Interviewer: What is the target, and where is its site?

Designer: It is a bacterial DinB-like domain-containing protein, possibly just one domain of it. The site spans helical residues, short strands and neighbouring loops. Every structure and binding effect we discuss is computed, not measured.

Interviewer: The target sequence is MQRTLLLDMLAQNELTCSFALNRITAENSRLRLTETSASVGFIYRHLAETMLLFGTFFGIPTNVQNTTMGRTDEGAVYDLAESHQLLADGYAQFRKLVETTPDDAWLQPIDTPFFGTVSWGRLFGHVLFHNAHHTGQIAMALAHGTELR

The starting binder, a nanobody, is DVQLVESGGGLVHPGGSLRLSCAASGRTSSIAVMGWFRQAPGKDREFVAAIDWQIDFTYYADSVQGRFTISRDNDKNSVYLQMNSLKPEDTAVYYCAAILNRPRVRRPEYYNYWGRGTQVTVSS

A model of the two together, with the target as the first chain:
Amino acid sequence: MQRTLLLDMLAQNELTCSFALNRITAENSRLRLTETSASVGFIYRHLAETMLLFGTFFGIPTNVQNTTMGRTDEGAVYDLAESHQLLADGYAQFRKLVETTPDDAWLQPIDTPFFGTVSWGRLFGHVLFHNAHHTGQIAMALAHGTELR
Amino acid sequence: DVQLVESGGGLVHPGGSLRLSCAASGRTSSIAVMGWFRQAPGKDREFVAAIDWQIDFTYYADSVQGRFTISRDNDKNSVYLQMNSLKPEDTAVYYCAAILNRPRVRRPEYYNYWGRGTQVTVSS
Repeated sequence: MQRTLLLDMLAQNELTCSFALNRITAENSRLRLTETSASVGFIYRHLAETMLLFGTFFGIPTNVQNTTMGRTDEGAVYDLAESHQLLADGYAQFRKLVETTPDDAWLQPIDTPFFGTVSWGRLFGHVLFHNAHHTGQIAMALAHGTELR
Repeated sequence: DVQLVESGGGLVHPGGSLRLSCAASGRTSSIAVMGWFRQAPGKDREFVAAIDWQIDFTYYADSVQGRFTISRDNDKNSVYLQMNSLKPEDTAVYYCAAILNRPRVRRPEYYNYWGRGTQVTVSS
């Protein structure tokens, strides 16, 4: 049953990402793994914004402002509490999406600007992979990064 | 309750450029995506380009990728289609359209509102 499976995958994604994301502070949010990579704070805002923006492909409206996708980190400071709220909103909206979507919809086509036309399930999987990918970048920057002057 | 008005069509030589405009009025806050479609005589209406109303996600048909650029100006409730390197096969009536709900932005049957169209003719 797709609903139960997808809810479990979403819950595990949230749990796994939380191990690094819960370690972010205002101070360590300025860390960068290299001189040319984005800061922890930028990557975290990007992760949260992207989750909400990708909800729009499924027809879920959002008020989120894109400040990170397709952008270079130019040193903007992102409020950590706001980033936490955006991420919580992202998980809540995808949980609601799974709870309200018929099982047979997950194989149906959905149009994207990045991947052409793919299945709903494939796009949902991308959201989970994107979260984990950027959480891994954050974990590395927290462990080995430096604050650039 | 959304009205769409196209402008900017005309006659142009191959290799030339045109810029189409579409002004939206009415309940524009409900729009998710604005798109351009075209229809040549005797053919089905085909997707050209689309842009998200609030974010800069853009979609292009393969036949226009790299030659056409869609953009928006939310202050003017308008979208634009910059058409460069025009070819005779680009000749068609171009329609502006708006969709309130996703997920199929490339499919014309999902669009709720349509303009009247503007003629683009590319000939020697």

How do they meet?

Designer: Numbering runs sequentially along each chain, with no antibody scheme. In the binder's CDR2, I55 rests on target L53, F57 packs against target L53, F57, M69, P113 and F114, and Y59 lies along target D111, T112 and P113. Both chains have an F57.

In CDR3, R102 contacts target T56 and F57, while P103 sits against target I110 and W120. Binder R104 forms a salt bridge with target D111, which also hydrogen-bonds to the binder's backbone at P103, V105 and R106. Substitutions are always in the binder, and each variant is compared with the parent, the best design so far.

Interviewer: Does Y59->D + R102->Y strengthen the binder's hold on the target?

Designer: No, predicted binding gets much weaker, and no reliable pose emerges. The variant gives up the ring lying on target P113 and the arginine bonded to the backbone of target T56. Aspartate may also repel target D111, but either substitution could be responsible.

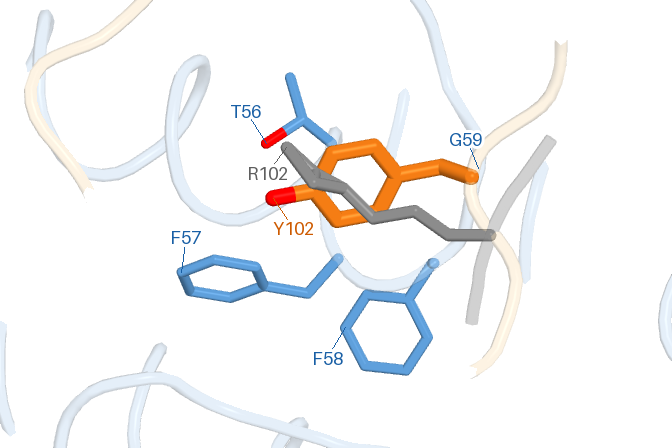
R102->Y laid onto the parent's pose near target T56 and F57, with the old side chain gray, the new one orange and target residues blue. These views use one predicted model apiece and draw its polar contacts as dashes; the discussion ignores those that don't recur across predictions.

Interviewer: Does Y59->W + V105->N strengthen or weaken the complex?

Designer: It is predicted to weaken it greatly, leaving the binder's placement uncertain. Tryptophan may be too bulky along target D111 to P113, or asparagine may disturb the backbone that bonds to target D111.

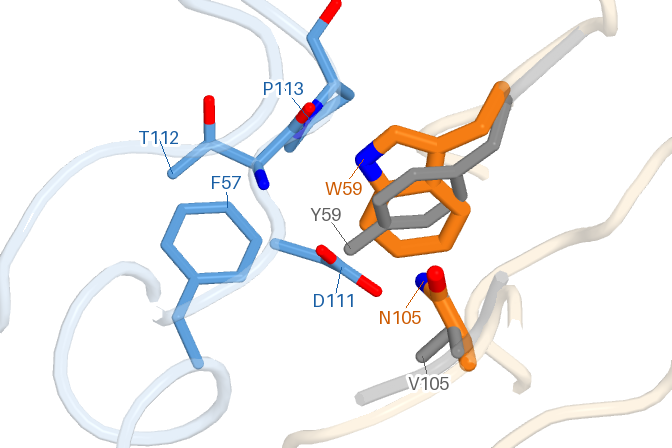
Y59->W + V105->N laid onto the parent's pose, with target D111, T112 and P113.

Interviewer: What does V33->A + P103->Y do to binding?

Designer: It strengthens predicted binding, so this becomes the parent. Position 33, in CDR1, has no steady target contact before or after. Y103 trades proline's contact with target I110 for packing and a backbone hydrogen bond at target F58, while keeping its contacts with target W120 and D111. Elsewhere, binder R102 loses its hydrogen bond and R104 its packing on target D111, though the salt bridge stays. A longer ring plausibly suits this aromatic patch, but alanine may contribute indirectly.

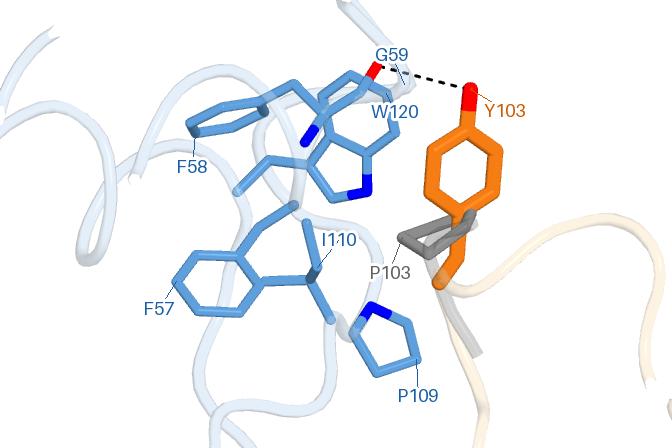
P103->Y with target F58, I110 and W120.

Interviewer: Does Y59->H + R104->Y tighten the hold?

Designer: No, the predicted hold is far weaker, with no dependable pose. Tyrosine cannot replace arginine's salt bridge to target D111, and histidine offers target T112 and P113 a smaller, more polar ring. Either could matter.

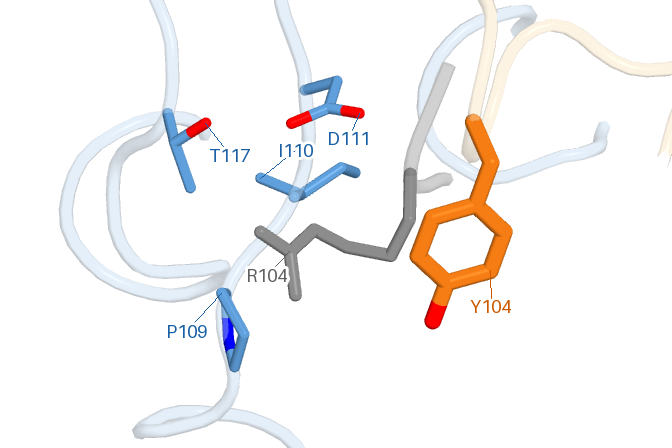
R104->Y with target P109, D111 and T117.

Interviewer: Is the complex stronger or weaker with D52->W + R104->H?

Designer: Much weaker in the prediction, which finds no convincing pose. Histidine is shorter than arginine and mostly neutral, so it probably pairs poorly with target D111. Binder D52 has no steady target contact, though tryptophan there could crowd the binder's own loops.

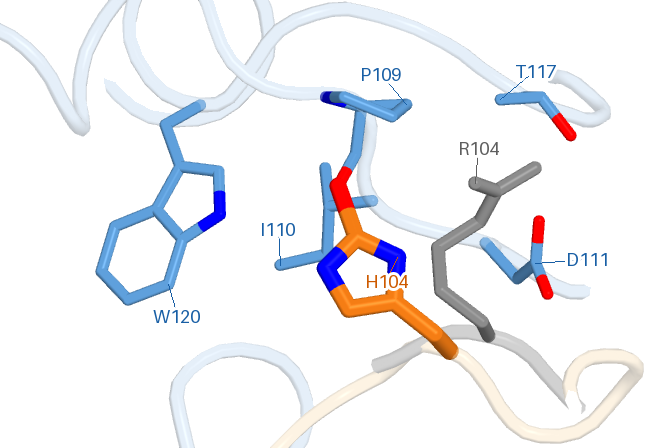
R104->H with target P109, D111 and W120.

Interviewer: How does F57->M + R104->Q affect binding?

Designer: It weakens computed binding sharply, and the pose is unresolved. Methionine replaces the flat ring against target L53, F57, M69, P113 and F114 with a flexible chain. Glutamine can hydrogen-bond but has no charge to offer target D111. Their effects can't be separated.

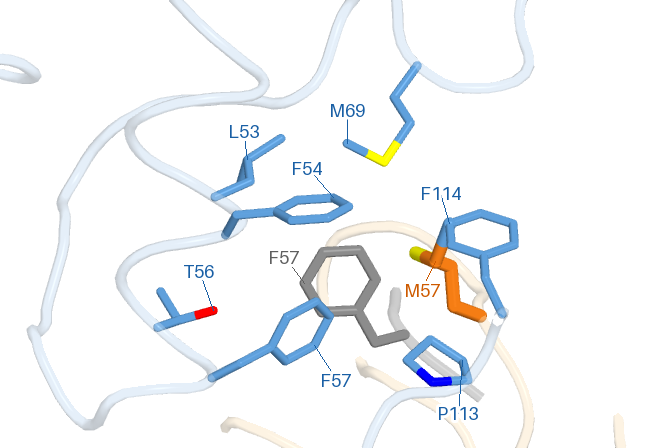
F57->M with target L53, F57, M69, P113 and F114.

Interviewer: Does Y59->R + R102->G give a firmer grip?

Designer: No, the modelled grip is far weaker, without a trustworthy pose. Position 59 loses its ring on target T112 and P113. Glycine removes the side chain resting on target T56 and may also loosen CDR3.

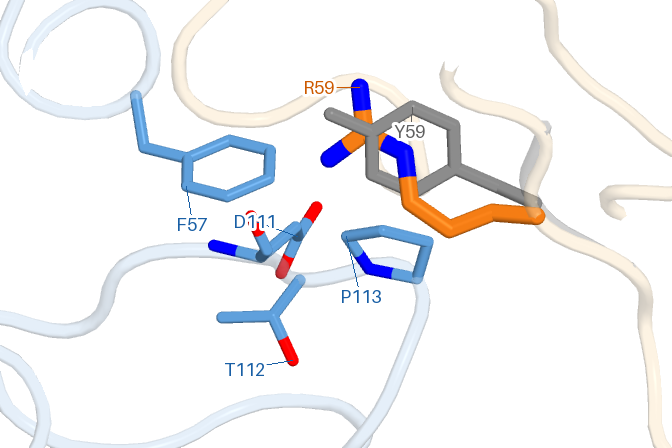
Y59->R laid onto the parent's pose, with target D111, T112 and P113.

Interviewer: Does F57->S + Y59->W strengthen or weaken the complex?

Designer: It is expected to weaken it severely, and the binder finds no settled position. Small, polar serine would leave the hydrophobic patch around target F57 and F114 largely uncovered. A bigger ring at binder position 59 doesn't compensate and may itself fit badly.

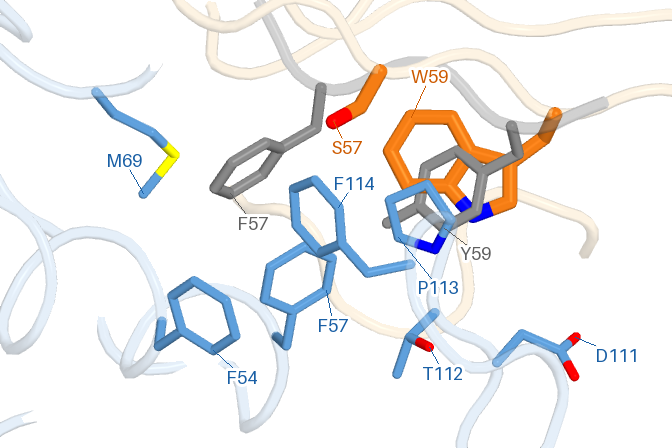
F57->S + Y59->W with target F57, M69, P113 and F114.

Interviewer: What does T58->R do to binding?

Designer: It strengthens predicted binding and is carried forward. Threonine and arginine both only graze target P113, while binder Y103 gains packing on target G59. The effect may be indirect, as the contacts at position 58 don't explain it.

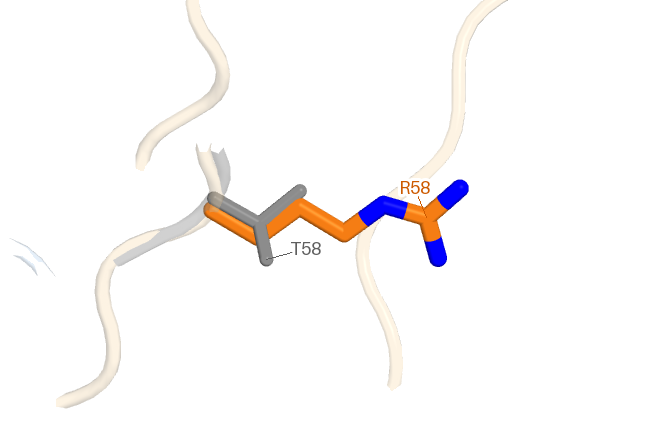
T58->R, with no target residue close enough to be drawn.

Interviewer: Does R107->Y strengthen the hold on the target?

Designer: No, predicted binding gets much weaker. Both side chains merely brush target D111, so direct contacts don't account for the drop. Arginine may supply useful positive charge near that aspartate, or help shape CDR3.

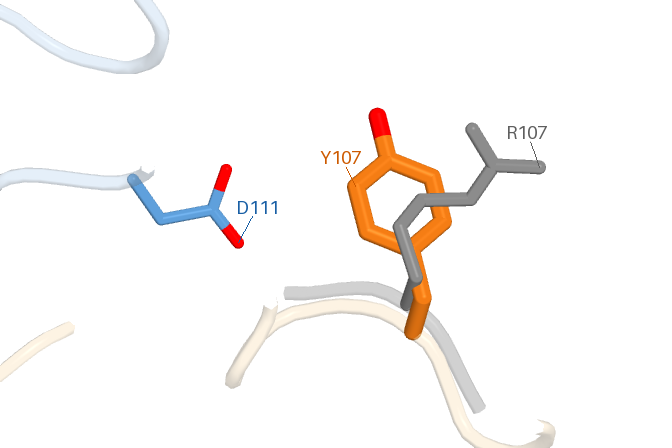
R107->Y with target D111.

Interviewer: Which way does F57->D + R58->W move the complex?

Designer: Toward much weaker predicted binding, with no credible pose. Aspartate would put a charge against the hydrophobic patch around target L53 and F114, which is usually costly. The variant also drops the arginine that has just helped, so the blame may be shared.

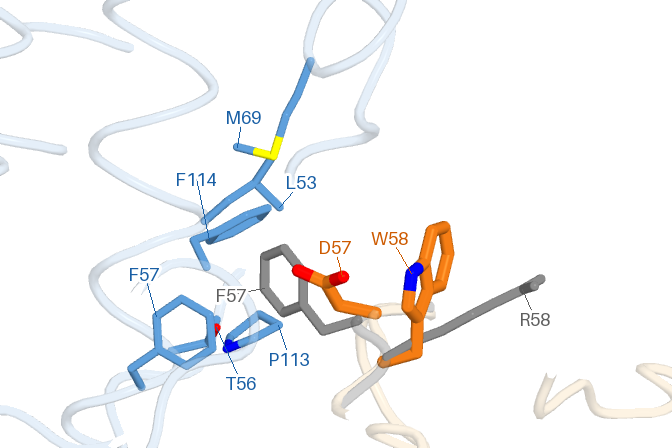
F57->D + R58->W laid onto the parent's pose, with target L53, F57, P113 and F114.

Interviewer: What does F57->I do on its own?

Designer: It weakens predicted binding greatly. Isoleucine still touches target F57 and P113 but no longer reaches L53, M69 or F114. This isolates the position and suggests that being hydrophobic isn't enough: the patch seems to need the breadth of an aromatic ring.

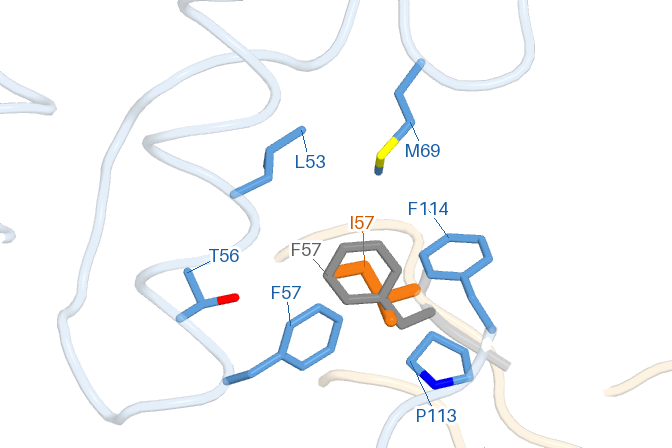
F57->I with target L53, F57, M69, P113 and F114.

Interviewer: Does V105->I improve the hold?

Designer: No, computed binding gets weaker. The backbone hydrogen bond to target D111 remains, and isoleucine adds packing on that residue. Extra nonpolar bulk beside a charged group may be unhelpful, so an added contact need not be a gain.

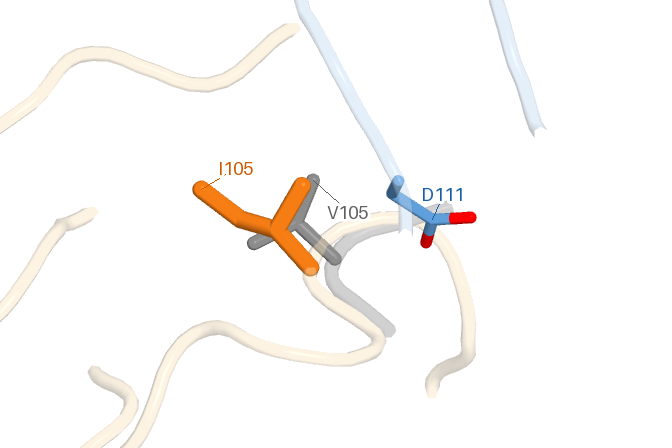
V105->I with target D111.

Interviewer: Does R107->N strengthen or weaken the complex?

Designer: It weakens it in the prediction, though less than tyrosine does. Position 107 still only skims target D111, and binder R102 loses its packing on target F57. Both replacements remove a positive charge, which fits an electrostatic or loop-shaping role for arginine without proving either.

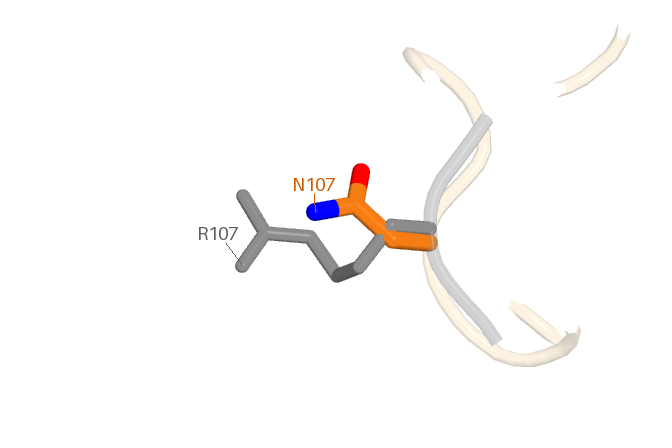
R107->N, with no target residue near enough to be drawn.

Interviewer: What does I55->N + F57->W do to binding?

Designer: It strengthens predicted binding, and both substitutions are kept. N55 exchanges packing on target L53 and T56 for a hydrogen bond to target N66. W57 covers the same residues as phenylalanine, including those isoleucine misses. The gain comes even though binder Y103 loses its hydrogen bonds to target F58 and D111 and its packing on G59. A broader ring and a polar partner for N66 are both plausible causes, and neither is tested alone.

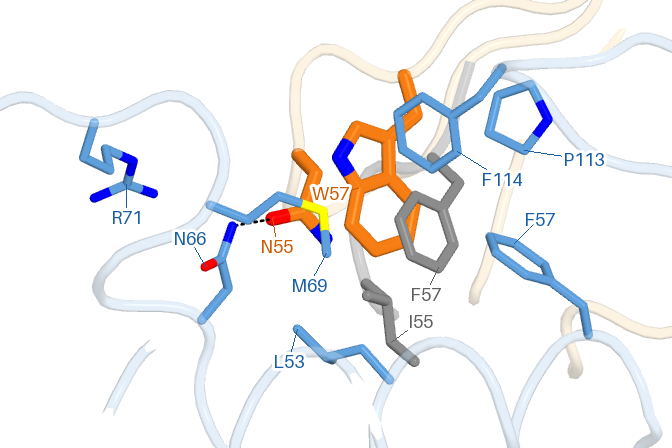
I55->N + F57->W with target L53, F57, N66, M69, P113 and F114.

Interviewer: Which design comes out best overall?

Designer: That one, carrying V33->A + I55->N + F57->W + T58->R + P103->Y. Its predicted binding is far better than the starting binder's, and its interface is modelled with confidence.

Its sequence is DVQLVESGGGLVHPGGSLRLSCAASGRTSSIAAMGWFRQAPGKDREFVAAIDWQNDWRYYADSVQGRFTISRDNDKNSVYLQMNSLKPEDTAVYYCAAILNRYRVRRPEYYNYWGRGTQVTVSS

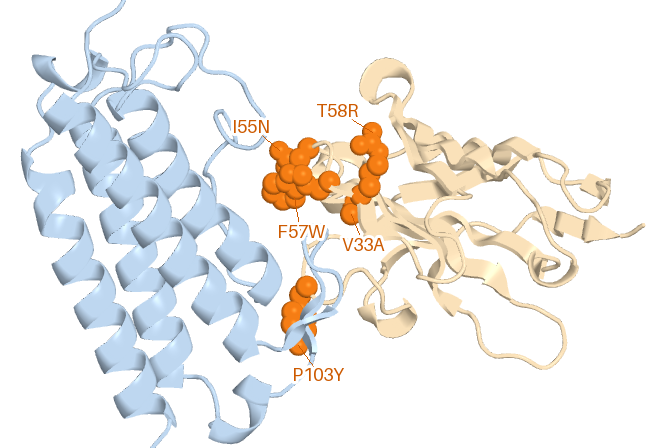
The final complex, with the target pale blue, the binder pale orange and side chains that differ from the start as orange spheres.

Interviewer: So what does this target want from a binder?

Designer: The predictions favor a broad aromatic ring at binder position 57, covering target L53, F57, M69, P113 and F114. The best design also has Y103 against target F58 and W120, and N55 bonded to target N66, though each arrives with another substitution.

Target D111 is the polar anchor, engaging binder R104 through a salt bridge and V105 and R106 through their backbone. The predictions favor keeping these, along with Y59 on target T112 and P113 and R102 on target T56 and F57, although positions 59, 102 and 104 are only ever changed in pairs and 106 is untested. At the edge of the interface, arginine is preferred at 58 and 107.

They argue against a non-aromatic side chain at 57, extra bulk at 105, and removing positive charge near target D111, even from a residue that hardly touches it.